Client: What is the target, and where does the binder sit?

Consultant: It is a DUF3783 domain-containing protein from Bacillota. The site spans a strand edge, the neighbouring helices and the C-terminal tail. Every structure and outcome here is computed, and none is measured.

Client: The target sequence is MAQIILTFGLGKEKIKVVRSIAQKNRIQIKEISRKDYNQKLGAIAGIQGFAKEKVIYNGPDFPLEMIVFSGIDSAQIDSFLADYKQTGAQTVPLKAIITPQNIFWTVEALFKELWKEHLHFLPE

The starting minibinder is MSPLLRRFVDLLLEFRENGSSPATRRELRRLKDAIVRRAKRDPEFLEEFRAVRRMLFYNVGLFDEL

A model of the two together, with the target as the first chain:
């Protein structure tokens, strides 16, 4: 599986940090636009057997930022997280790995699930 | 798999399927905190946690403390 980091809605400062770390580690980075939020994760990650839907996303905007790791092992993910923290950039709380189960989910579905879990684990 | 990780995964999967109750939310928070504490002090547990995360629950941001 090809190694790629997918980004969704990151501000310019955060995308610069992610891009720098990805380039240092020779990992592909792809910025996913709102038009593709109805696409399956496998399609936007370029995984064989997944095709993009021709209809573009026309639902509500997502107010949050997200990073998704495809084909990247746990040690590489932890190294990414450590490098990101070392930069002092503001944290991107929604981050996920593509798995055999969620590879069939749309971006929107993943976003909603991560957001729900994020709220569930907030202090207070 | 360590009992702590198994308990957390089982409960997280129940939460994802059936929604949250106050009791479930409180238990998930407790288990999450325990996982973070142990992973910081036990390298073998950290490696097991990494395998479990990659295979079973995907949510990297849930454990940003590590």
């Amino acid at each position: 599986m090809a190694q790629i980091i997918l980004t969704f809605g990151l501000g310019k400062e955060k995308i610069k940090v992610v891009r720098s770390i990805a380039q240092k580690n020779r990992i592909q980075i792809k910025e996913i636009s709102r038009k593709d939020y109805n696409q399956k994760l496998g399609a936007i990650a370029g995984i064989q057997g997944f095709a993009k839907e021709k209809v573009i996303y026309n639902g509500p905007d997502f107010p949050l930022e997200m990073i998704v790791f495809s084909g990247i092992d746990s040690a590489q993910i932890d190294s990414f997280l450590a490098d990101y923290k070392q930069t002092g950039a503001q944290t991107v709380p929604l981050k996920a790995i593509i798995t055999p189960q969620n590879i069939f989910w749309t971006v929107e579905a993943l976003f909603k699930e991560l957001w729900k879990e994020h709220l569930h684990f907030l202090p207070e | 798999m360590s009992p702590l990780l198994r308990r957390f995964v089982d409960l997280l999967l129940e939460f994802r399927e059936n929604g949250s109750s106050p009791a479930t939310r409180r238990e998930l928070r407790r288990l999450k905190d325990a996982i973070v504490r142990r992973a910081k002090r036990d390298p073998e547990f950290l490696e097991e946690f990494r395998a479990v995360r990659r295979m079973l629950f995907y949510n990297v941001g849930l454990f940003d403390e590590l």

The binder ends at position 66, so higher numbers belong to the target. How does M55R/L62P fare?

Consultant: It comes out behind the start in the prediction. Arg55, in helix 3, grazes target Gln101, where methionine had no lasting contact. Pro62 rests on target Phe121 as leucine did, but binder Val60 loses Phe69. Proline may distort this loop, though the changes are not separated.

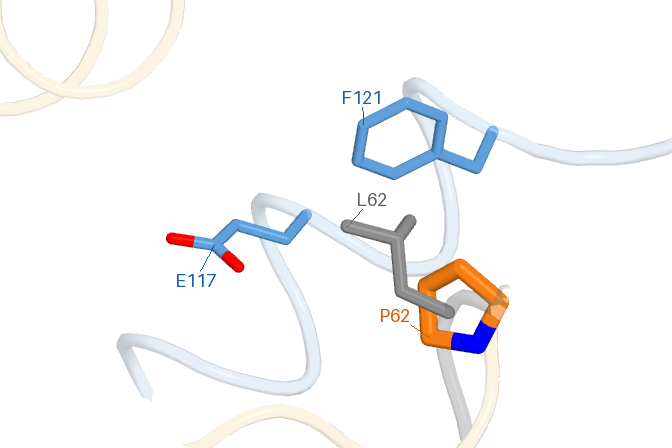
L62P beside target Glu117 and Phe121, with the old side chain gray, the new one orange and target residues blue. The close-ups each come from a single predicted structure, whose polar contacts are dashed; the discussion ignores those that don't recur across predictions.

Client: What about R25L/A51S/Y58I?

Consultant: The prediction puts it far behind, with no reliable placement of the binder. Arg25, in helix 2, hydrogen-bonded to the target backbone at Leu119 and His120, which leucine's side chain cannot do. Loop residue Tyr58 lay against Trp105, Leu110 and Leu114, while Ala51 only brushed Ser74. Any of these changes could contribute.

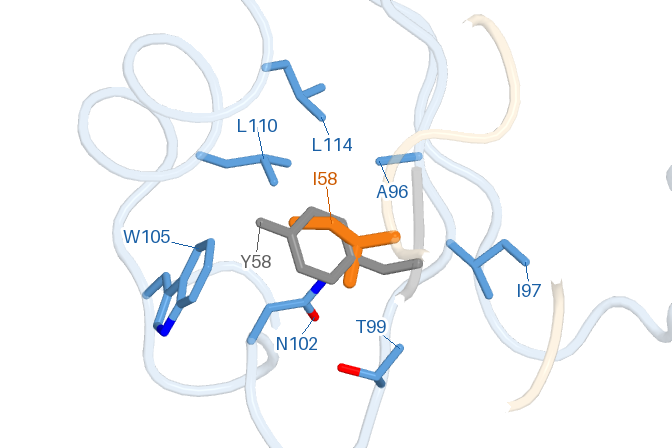
Y58I with target Ile97, Trp105, Leu110 and Leu114.

Client: And M55R/F57G/L62P?

Consultant: This mutant also comes out behind the start, and its predicted position is uncertain. The added change removes a loop ring, Phe57, that had no consistent target contact. Since the other changes already trail together, this says little about glycine.

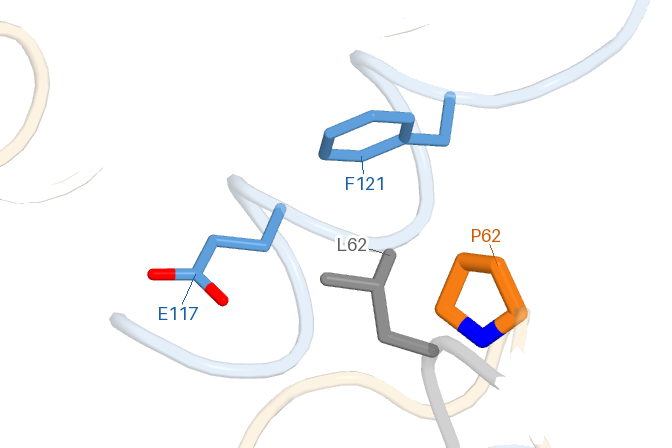
L62P near target Glu117 and Phe121, with the mutant laid onto the earlier design's pose.

Client: What does F15Y/R29H/E65L do?

Consultant: It falls far behind in the prediction and finds no convincing fit. Phe15, in helix 1, lay against target Lys116 and His120, and Glu65 skimmed Lys85. Arg29, in helix 2, touched Phe121 and Pro123 and bonded to the Leu122 backbone. Histidine may lack that reach, but the cause is not isolated.

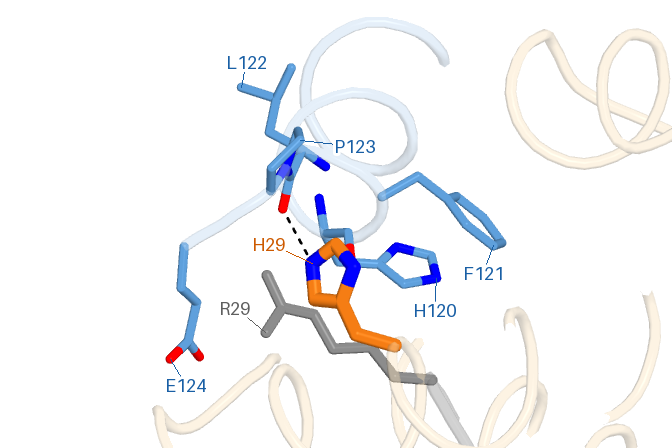
R29H beside target residues His120 through Glu124.

Client: How about M55R/Y58F/V60I?

Consultant: It comes out ahead in the prediction and becomes the best design so far. Ile60 keeps valine's backbone bond to target Lys95 and its place against Phe69, Ala96 and Ile97, touching Ile77 instead of Leu81. The larger side chain may fill this hydrophobic patch better. Phe58 keeps Trp105 but trades tyrosine's backbone bond with Ile97 for one to Glu117. Arg55 has no steady partner, and no single change can take the credit.

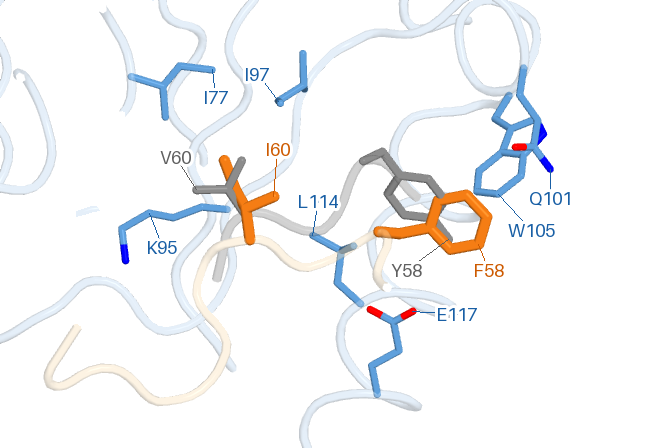
Y58F/V60I with target Ile77, Lys95, Ile97, Trp105 and Glu117.

Client: Building on that, L12M/F57G?

Consultant: This pair comes out far ahead in the prediction, and both changes carry forward. Met12, in helix 1, reaches target Glu117 and Phe121, where leucine made no lasting contact. Phe57 had come to occupy that same surface, whereas Gly57 lies lightly near Ala96 and Ile97. Plausibly, flexible methionine takes over the ring's place while glycine lets the loop settle.

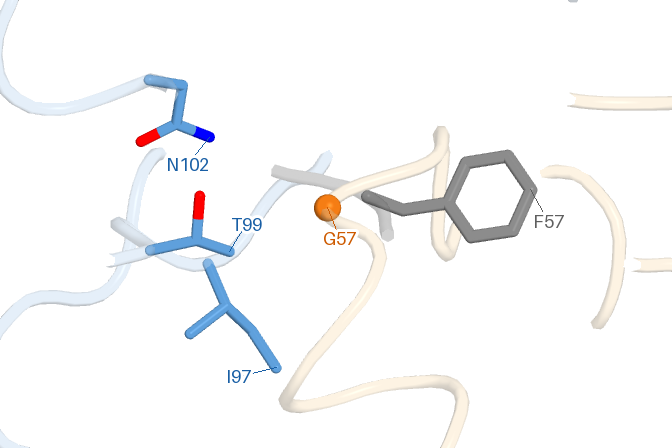
F57G near target Ile97, Thr99 and Asn102, with the old binder laid onto the new pose.

Client: What happens with F15Y/I60H?

Consultant: It lands far behind the best design so far, without a dependable predicted complex. Ile60 sat against target Phe69, Ala96 and Ile97, a greasy patch likely to suit polar histidine poorly. The hydroxyl added at binder position 15, beside target Lys116, Glu117 and His120, may also cost something.

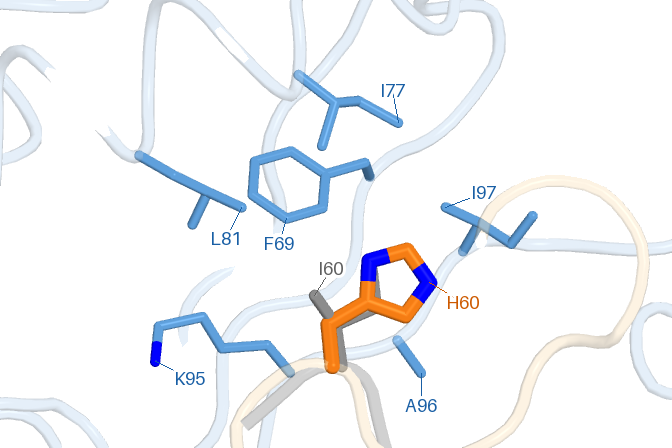
I60H among target Phe69, Ile77, Leu81 and Ile97.

Client: And G57F/N59I?

Consultant: Far behind in the prediction, with the binder's placement unresolved. Loop residue Asn59 hydrogen-bonded to the target backbone at Pro93 and Lys95, which isoleucine's side chain cannot do. Restoring Phe57 might also crowd binder Met12.

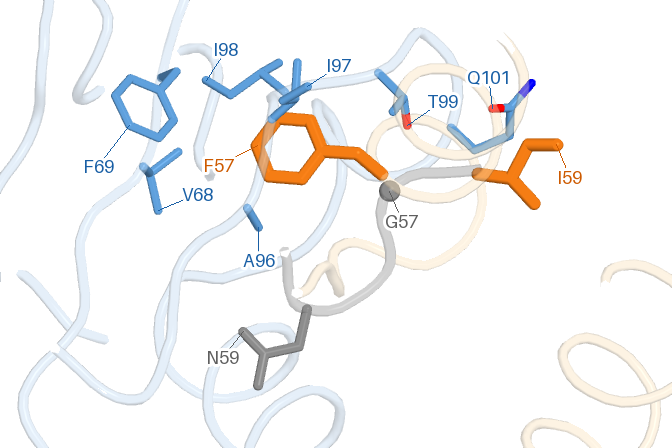
G57F/N59I near target Phe69, Ala96, Ile97 and Thr99, with the mutant laid onto the earlier design's pose.

Client: How does R25K/R29M compare?

Consultant: It comes out about level in the prediction and is not kept. Lys25 still leans on target His120 but drops arginine's backbone bonds. Met29 loses the salt bridge to Glu124 and only grazes Phe121. These polar contacts with the tail therefore seem dispensable here.

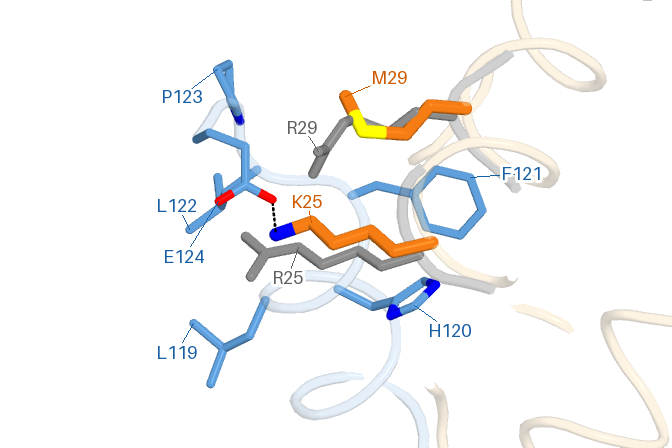
R25K/R29M along target residues Leu119 through Glu124.

Client: What of K32D/D64T?

Consultant: The prediction leaves it far behind, with no trustworthy arrangement. Lys32, in helix 2, lay against target Phe121, and short, charged aspartate is probably a poor substitute beside that ring. In the loop, threonine cannot replace Asp64's salt bridge to target Lys95. Either loss could matter.

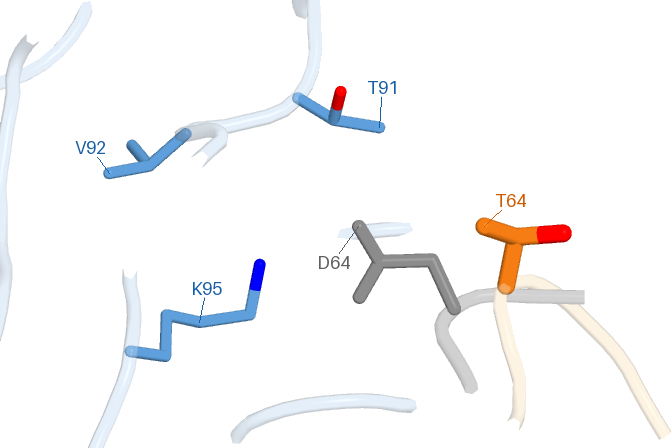
D64T near target Thr91, Val92 and Lys95, with the mutant laid onto the earlier design's pose.

Client: And F15Y/R50E?

Consultant: That mutant comes out far behind in the prediction. Arg50, in helix 3, formed a salt bridge with target Asp78, and Glu50 puts a like charge there, so repulsion is a likely cause. Tyr15 keeps Glu117 and His120 and bonds to the Lys116 backbone, but its own effect is unclear.

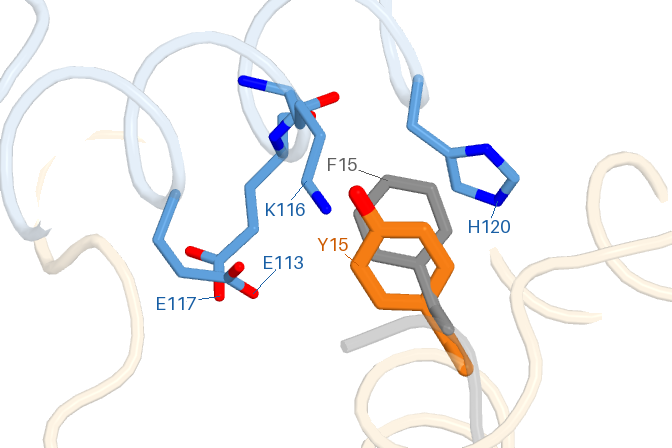
F15Y with target Glu113, Lys116, Glu117 and His120.

Client: What does G61E/D64Y give?

Consultant: Roughly a tie in the prediction, so the best design so far stands. Tyr64 gives up the salt bridge to target Lys95 and makes a backbone bond to Lys85. Glu61, where glycine made little contact, picks up that salt bridge and bonds to Thr91. One loop acid apparently can stand in for another.

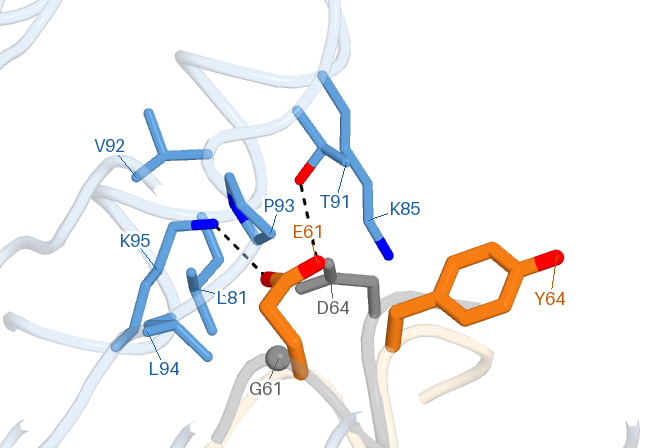
G61E/D64Y with target Lys85, Thr91, Pro93 and Lys95.

Client: How about T24E/L56H?

Consultant: In the prediction it comes out ahead, and both changes are kept. Their contacts do not explain why: Glu24, in helix 2, has no steady target partner, like threonine, and His56, in helix 3, brushes Thr99 as leucine did. Elsewhere, binder Phe8 regains Phe121 and Arg54 meets Ile97, while Asn59 loses Leu114 and Ile60 loses Ile97.

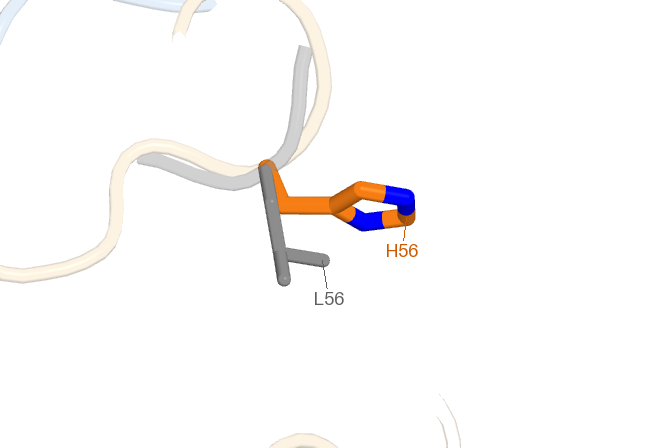
L56H, with no target residue close enough to be drawn.

Client: And L28F/R55K?

Consultant: It drops far behind the best design so far in the prediction. Phe28, in helix 2, adds target His120 to leucine's contact with Phe121, but binder Phe15 loses Lys116 and Glu117, and Arg25 its bond to Leu119. Lys55 skims Thr99 and Gln101 as arginine did. The bulkier ring may be displacing its neighbours.

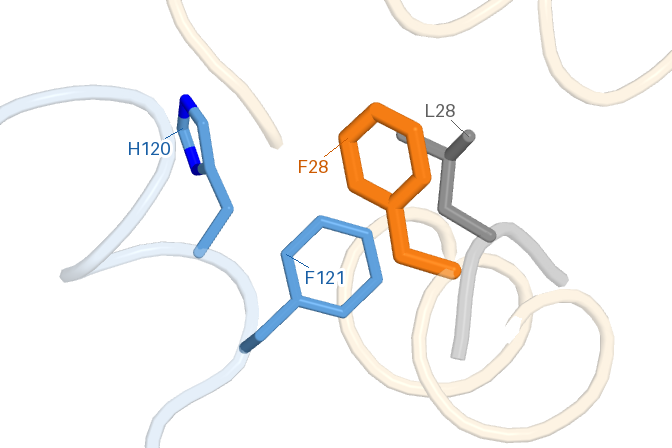
L28F beside target His120 and Phe121.

Client: What about F15W/R29M?

Consultant: The prediction places this one far behind too. Trp15 touches the same target residues as phenylalanine, while Met29 keeps Phe121 but loses Pro123 and the Leu122 bond. Binder Arg16 and Arg25 lose bonds to Lys116 and Leu119, respectively. Since R29M was tolerated alongside R25K, tryptophan's bulk is the likelier cause, though the background differs.

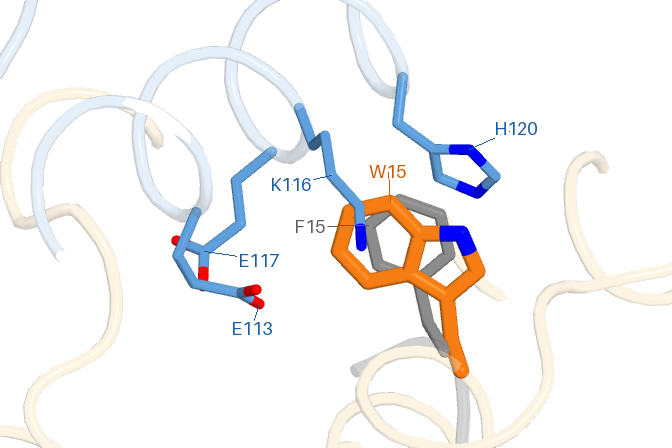
F15W with target Glu113, Lys116, Glu117 and His120.

Client: How does R25P/F58G fare?

Consultant: It comes out far behind, with no settled position in the prediction. Proline cannot make Arg25's bonds to target Leu119 and His120 and may disturb helix 2. Phe58 only grazed Lys95, Leu114 and Glu117, but a glycine next to Gly57 could leave the loop too floppy.

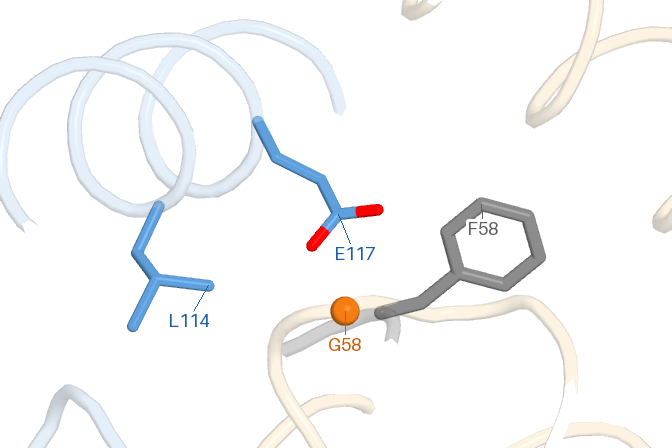
F58G near target Leu114 and Glu117.

Client: Which design is best overall?

Consultant: The one carrying L12M/T24E/M55R/L56H/F57G/Y58F/V60I, which comes out far ahead of the start, with a confidently predicted interface. Its sequence is MSPLLRRFVDLMLEFRENGSSPAERRELRRLKDAIVRRAKRDPEFLEEFRAVRRRHGFNIGLFDEL

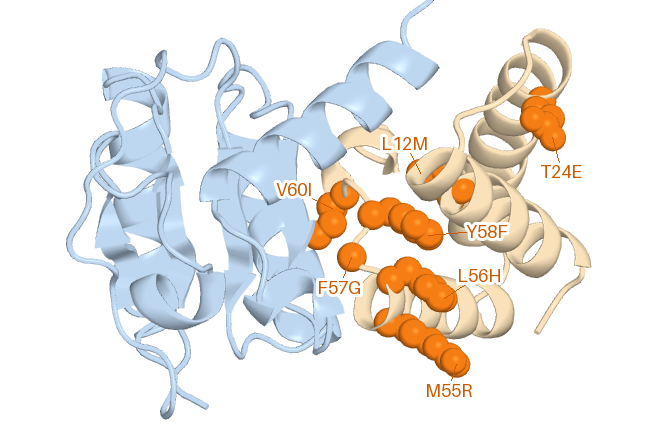
The whole final complex, with the target pale blue, the binder pale orange and side chains that differ from the start as orange spheres.

Client: So what does this target want from a binder?

Consultant: The predictions favor nonpolar cover around target His120 and Phe121, supplied by binder Phe8, Met12, Phe15, Leu28 and the long chain of Lys32. Along the target strand, they favor a tiny residue at 57, hydrogen-bonding Asn59, and a branched hydrophobe at 60 whose backbone pairs with Lys95. They also favor matched charges: binder Arg50 and Arg53 opposite target Asp78, and a loop acid at 64 or 61 opposite Lys95.

Mutants fall behind with larger rings at 15 or 28, acids at 32 or 50, a hydrophobe at 59, histidine at 60, or proline at 25 or 62. Those changes all come in combinations, so each warning is an inference.